# Side-chain replacements in a minibinder against FliT

Target, flagellar protein FliT from Gilvimarinus: MSDSAARWSSIIDQAERVNARLAKCAVSGEWDEFNRELAVRDRLLAQLNELAVESLPQDESLALSRRLQQLGEQNQHLVALAQTHKQQLQQSHRQTVKGDKAVKAYQKT

Starting minibinder, 72 residues: DDDDESLELAEKVVEAAEKILEAIENGEDDRDDLVDDFKSSYKDYTSSDNPDPILAQILPGNYFLIKLLVKQ

In silico complex, binder last:
């Protein structure tokens, strides 16, 4: 495996882990953390774009293309999660702005 | 109101990306129309009346990945 292919694989691994954290944030409704993690993911993708100007042997390029397709499928899953929560988030945001009702969490009842 | 329009536009971006991924896998070299459709769908979404800010940030990942795959 070339040094460039190893770099590609490492960046893709990191992006996959960030996408997993993004999915957890979307499910939990933690959209501020989601946006912070998304910036991390996008910097990783920008690094891949810079490496794409380097030529790779064809078989390493094909293997990385399959990994990139998997990242694309993860991204589609994140879109689906965000679409599912879009309407609820807008309604919850208005309620939360007024109440910041997290104050009740101190008690276990 | 028609907040559903924004969701439909996002779905079109995803579908356009899938068509490009399929064309690459099938070894099709003439992908220019599919890439143009993807770019147009992406522009339609980001220019729509009420794009969700979170979806607008997620979809650039499709754009970067498609650009990388097309260069291959």

The site is mostly helical. It includes hydrophobic FliT residues such as Trp8, Phe34, Leu45 and Val79, alongside polar ones such as Asn49, Gln76 and Lys86. All structures and binding effects here are model predictions, and experiments might disagree.

Each candidate is compared with the incumbent, the best design so far. Replacements are always in the binder, which starts without a reliable pose.

## I58M and L68I

With I58M and L68I in helix 3, predicted binding is essentially unchanged, and the starting design stays. Both replacements preserve hydrophobic character, and neither design docks convincingly enough to assign contacts.

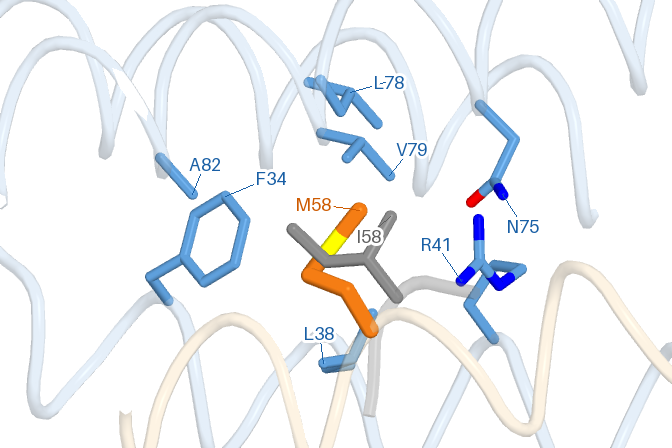
I58M near FliT Phe34, Leu78 and Val79, with the old side chain gray, the new one orange and target residues blue. These views use one predicted model apiece and draw its polar contacts as dashes; the text counts only contacts that most of the models share.

## D52N, G61M and Q72N

The combination of D52N and Q72N in loops with G61M in helix 3 ranks worse. The pose remains uncertain, so contacts offer no explanation.

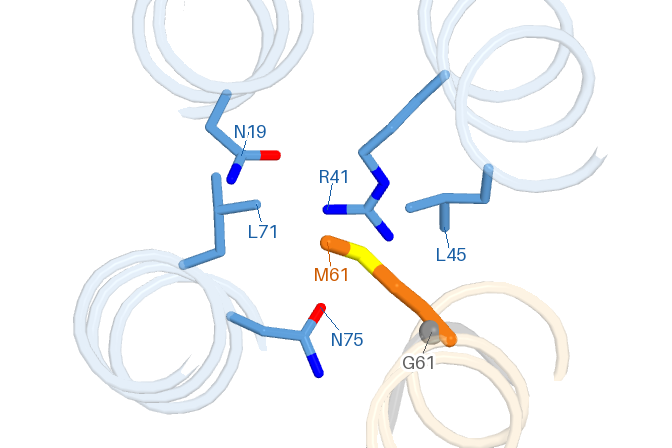
G61M with FliT Arg41, Leu45 and Asn75.

## V14S

V14S, in helix 1, is expected to enhance affinity and becomes the incumbent. A defined pose emerges, with Ser14 hydrogen-bonding to FliT Gln76, including through backbone. Serine's hydroxyl offers that amide a partner that valine lacks, which may help fix the orientation.

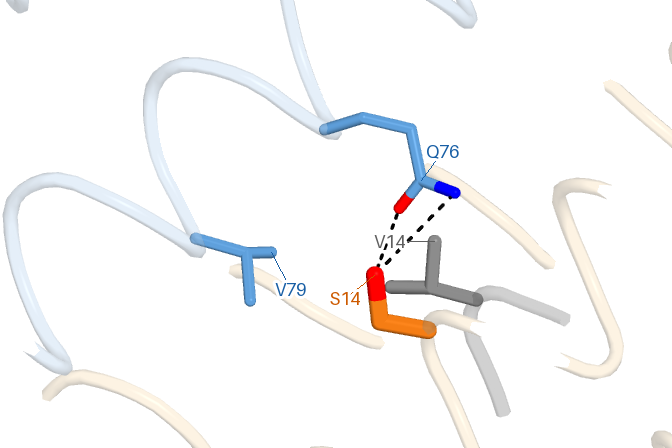
V14S with FliT Gln76 and Val79.

## Q57W

Predicted affinity falls with Q57W in helix 3. Gln57 only grazes FliT Asn35, Leu38 and Asp42, and the candidate has no dependable pose. A bulky indole may fit poorly along this partly polar edge.

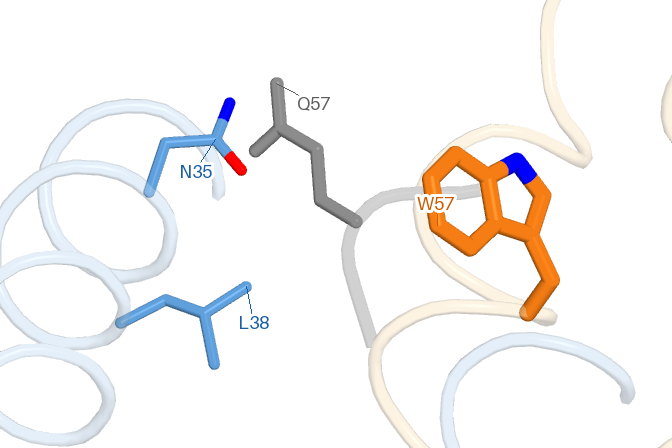
Q57W overlaid on the incumbent's pose, with FliT Asn35 and Leu38.

## L7E and I54W

L7E in helix 1, paired with I54W in helix 3, ranks worse. Leu7 rests against FliT Gln83 and Lys86, and Ile54 against FliT Trp31 and Phe34. Charging the first or enlarging the second could disturb this packing, and the pose becomes uncertain.

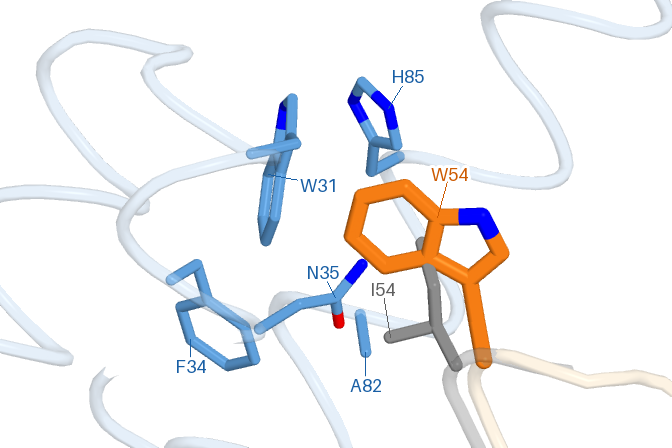
I54W with FliT Trp31 and Phe34.

## D3T and I58Q

Predicted binding is greatly reduced by D3T in helix 1 together with I58Q, and no clear pose survives. Threonine cannot keep Asp3's salt bridge to FliT Lys86. Glutamine brings an amide where Ile58 meets FliT Phe34, Leu78 and Val79, plausibly a costly place for polarity.

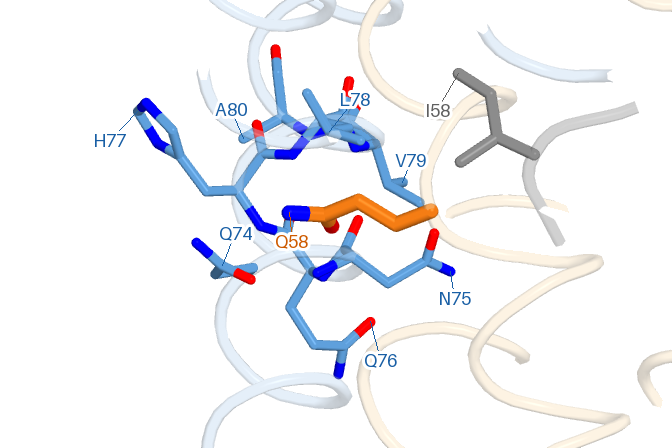
I58Q overlaid on the incumbent's pose, with FliT Asn75, Leu78 and Val79.

## L7I, E11P and D52Q

The candidate carrying L7I, E11P and D52Q ranks far worse and docks unreliably. Glu11 scarcely reaches FliT Gln83, but proline could distort helix 1. Meanwhile, isoleucine reshapes a packing position, and glutamine removes the charge that pairs Asp52 with FliT Lys86. These effects cannot be separated.

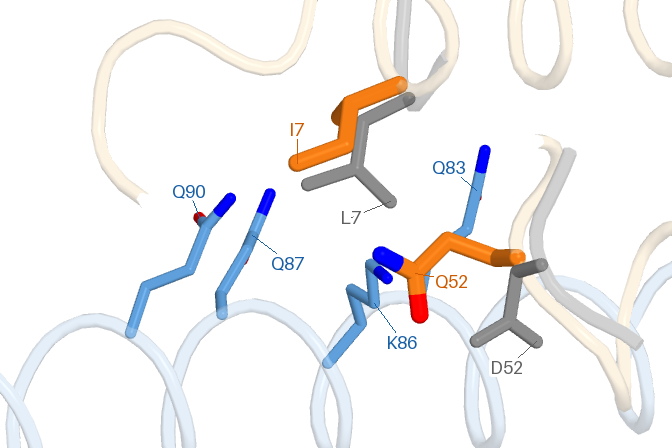
L7I and D52Q overlaid on the incumbent's pose, with FliT Gln83 and Lys86.

## N62H and L69V

Together, N62H and L69V in helix 3 are expected to reduce affinity. Asn62 hydrogen-bonds to FliT Asn75 and Gln76, while Leu69 lies against FliT Ser65, Leu68 and Gln69. Histidine may miss that bonding geometry, and valine may be too short; the resulting pose is too uncertain to tell.

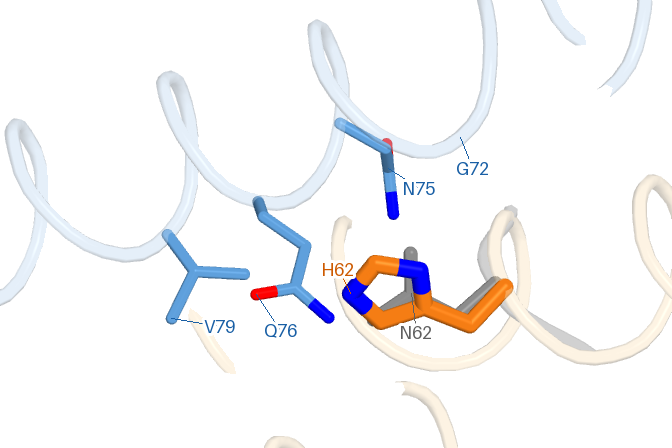
N62H with FliT Asn75 and Gln76.

## E18N and E25N

E18N and E25N, both in helix 1, leave predicted affinity about level. Asn18 hydrogen-bonds to FliT Gln76, which Glu18 only brushes, and Asn25 removes a negative charge near FliT Glu73. These apparently helpful changes bring no net gain and are not kept.

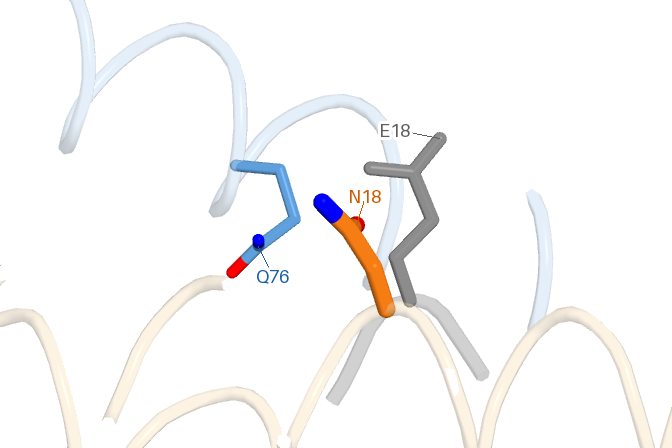
E18N with FliT Gln76.

## Q72F

Predicted affinity rises with Q72F at the binder's C-terminus, and the replacement is carried forward. Gln72 hydrogen-bonds to FliT Ser61, whereas Phe72 nestles among FliT Trp8, Val53, Leu56, Ser61, Leu64, Ser65 and Leu68. Burying a ring in this largely hydrophobic pocket probably outweighs the lost bond.

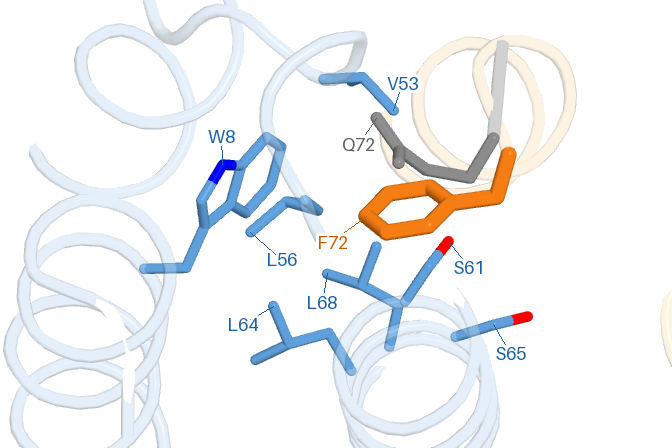
Q72F with FliT Trp8, Val53, Leu56, Leu64 and Leu68.

## D52W, L59W and F72V

With D52W, L59W and F72V, the design ranks far worse and loses its defined pose. Valine probably underfills the pocket occupied by Phe72. However, Trp52 also forfeits the salt bridge to FliT Lys86, and Trp59 adds bulk where Leu59 meets FliT Val79.

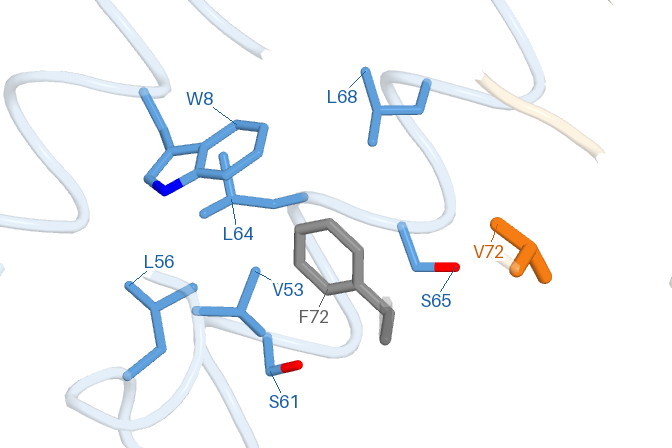
F72V overlaid on the incumbent's pose, with FliT Trp8, Val53 and Leu68.

## L65F and K71E

L65F and K71E in helix 3 sharply reduce predicted binding. Phe65 keeps leucine's contacts with FliT Leu45 and Leu71 and also reaches FliT Gly72 and Asn75. Glu71 loses lysine's hydrogen bonds to FliT Asn49 and most of its packing on FliT Val53. Glutamate cannot replace lysine as a donor, a likely cost, although the larger ring may also crowd the interface.

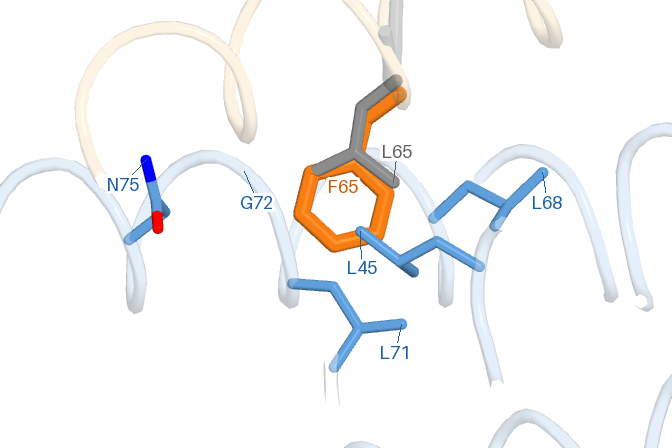
L65F with FliT Leu45, Leu71, Gly72 and Asn75.

## Q57K and I58L

The pairing of Q57K with I58L ranks better and becomes the incumbent. Where Gln57 leans on FliT Leu38, Lys57 hydrogen-bonds to FliT Asn35. Leu58 adds FliT Phe34 to its hydrophobic partners and retains the backbone hydrogen bond to FliT Asn75. Either may contribute to the gain, which comes despite losing Asp52's salt bridge to FliT Lys86.

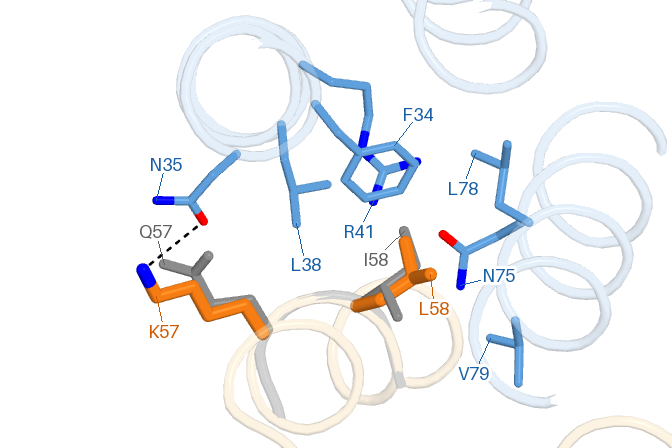
I58L and Q57K with FliT Phe34, Asn35, Leu38 and Val79.

## K57L and L58V

Predicted affinity drops with K57L and L58V. Leu57 cannot hydrogen-bond to FliT Asn35 and only skims the surface. Val58 keeps all of leucine's partners, so the missing bond is the more visible explanation, though valine may fill the space less well.

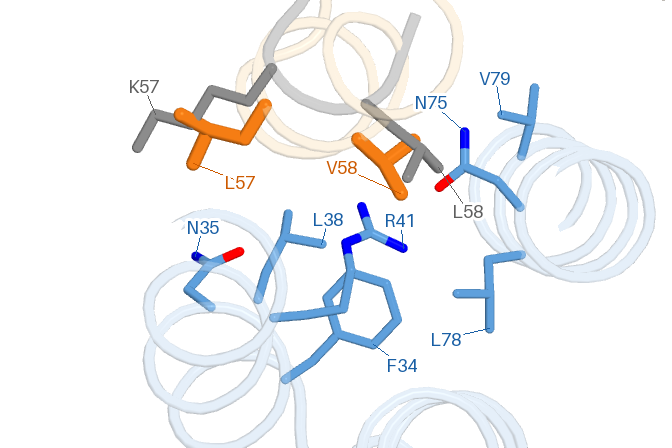
L58V and K57L with FliT Phe34, Asn35 and Leu38.

## A10Y

A10Y, in helix 1, is expected to reduce affinity substantially. Ala10 barely reaches FliT Gln83, while Tyr10 presses on FliT Val79. Although Asp52 regains its salt bridge, binder Asp3, Leu7 and Leu55 lose packing on FliT Gln90, Lys86 and Ala82, respectively. The ring may wedge the surfaces apart.

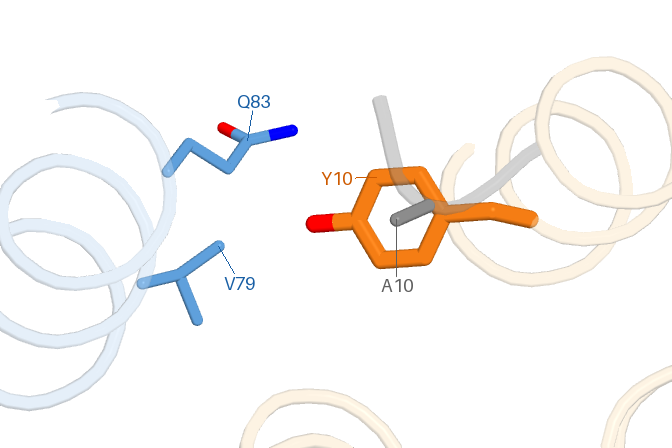
A10Y with FliT Val79 and Gln83.

## G61A, F64T and L68I

Predicted binding improves with G61A, F64T and L68I in helix 3, and all are retained. Ala61 lightly touches FliT Asp42 and Leu45 in addition to glycine's neighbors, and may stabilize the helix. Thr64 keeps FliT Leu45 but gives up phenylalanine's contacts with FliT Ala46 and Asn49. Ile68 extends leucine's packing to FliT Trp8. The helix may seat better, but no single replacement can be credited.

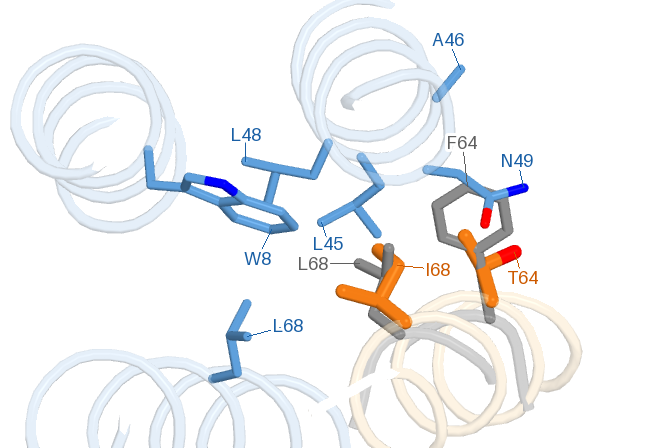
L68I and F64T with FliT Trp8, Leu45 and Asn49.

## E11K

E11K makes no appreciable difference to predicted affinity, and the incumbent stands. Both side chains only graze FliT Gln83 and Gln87, suggesting that charge matters little at this peripheral position.

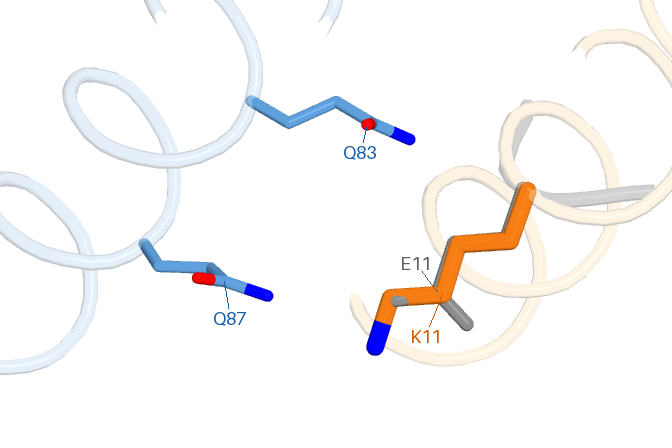
E11K with FliT Gln83 and Gln87.

## D1S and I20V

D1S at the N-terminus, combined with I20V in helix 1, ranks far better and is carried forward. Neither position touches the target consistently, before or after. Elsewhere, Glu25 gains a backbone hydrogen bond to FliT Gln69 and Asp52 a hydrogen bond to FliT Tyr106, while Asp4 loses a salt bridge to FliT Arg94. The effect may be indirect, and contacts do not explain its size.

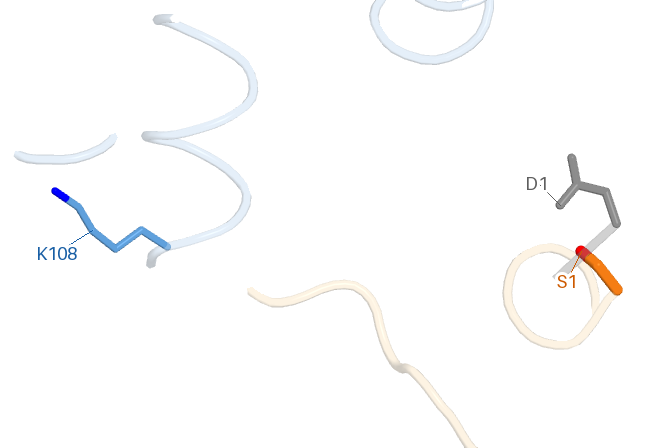
D1S with FliT Lys108.

## L21H and I68D

Predicted affinity falls steeply with L21H in helix 1 and I68D. His21 loses leucine's packing on FliT Gly72 and only brushes FliT Gln69. Asp68 loses FliT Leu68 and sets a carboxylate against FliT Trp8 and Leu48, where shedding its water is probably costly. Glu18's hydrogen bond to FliT Gln76 also disappears.

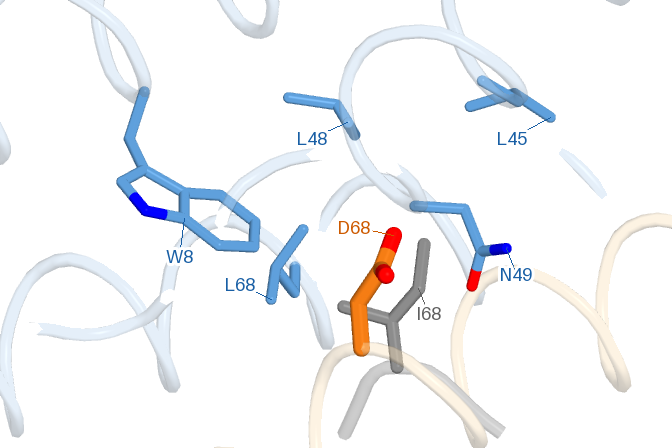
I68D with FliT Trp8, Leu48 and Leu68.

## Final design

The best design carries D1S, V14S, I20V, Q57K, I58L, G61A, F64T, L68I and Q72F. It ranks far better than the start, with a confidently modelled interface.

Final sequence: SDDDESLELAEKVSEAAEKVLEAIENGEDDRDDLVDDFKSSYKDYTSSDNPDPILAKLLPANYTLIKILVKF

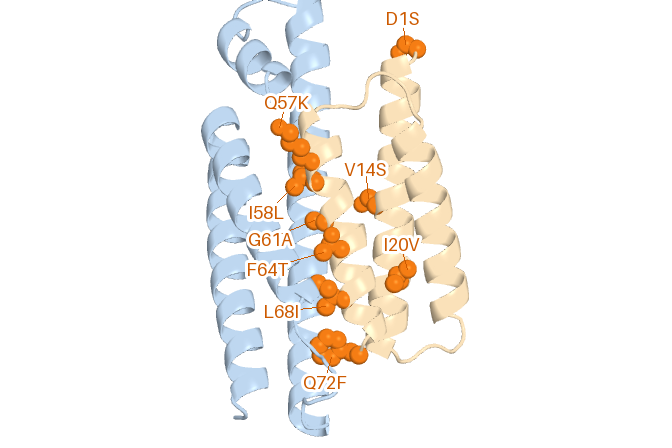
The final complex, with FliT pale blue, the binder pale orange and side chains that differ from the start as orange spheres.

## What FliT wants from a binder

The predictions favor a hydrophobic face along binder helix 3. Ile54, Leu55, Leu58 and Leu59 cover the FliT surface running from Trp31 and Phe34 to Val79. Leu65, Ile68 and Leu69 continue toward the pocket beside FliT Trp8, where phenylalanine is favored at binder position 72.

Around this face, the models favor hydrogen-bonding side chains: Ser14 and Asn62 toward FliT Gln76, Lys57 toward FliT Asn35, and Lys71 toward FliT Asn49. Asp52 complements FliT Lys86 and Tyr106.

Replacements to avoid include tyrosine at binder position 10 and tryptophan at 57, each unfavorable alone. Polar residues at 58 or 68, glutamate at 71, valine at 72 and proline within helix 1 also look unfavorable, though that evidence comes only from combined replacements.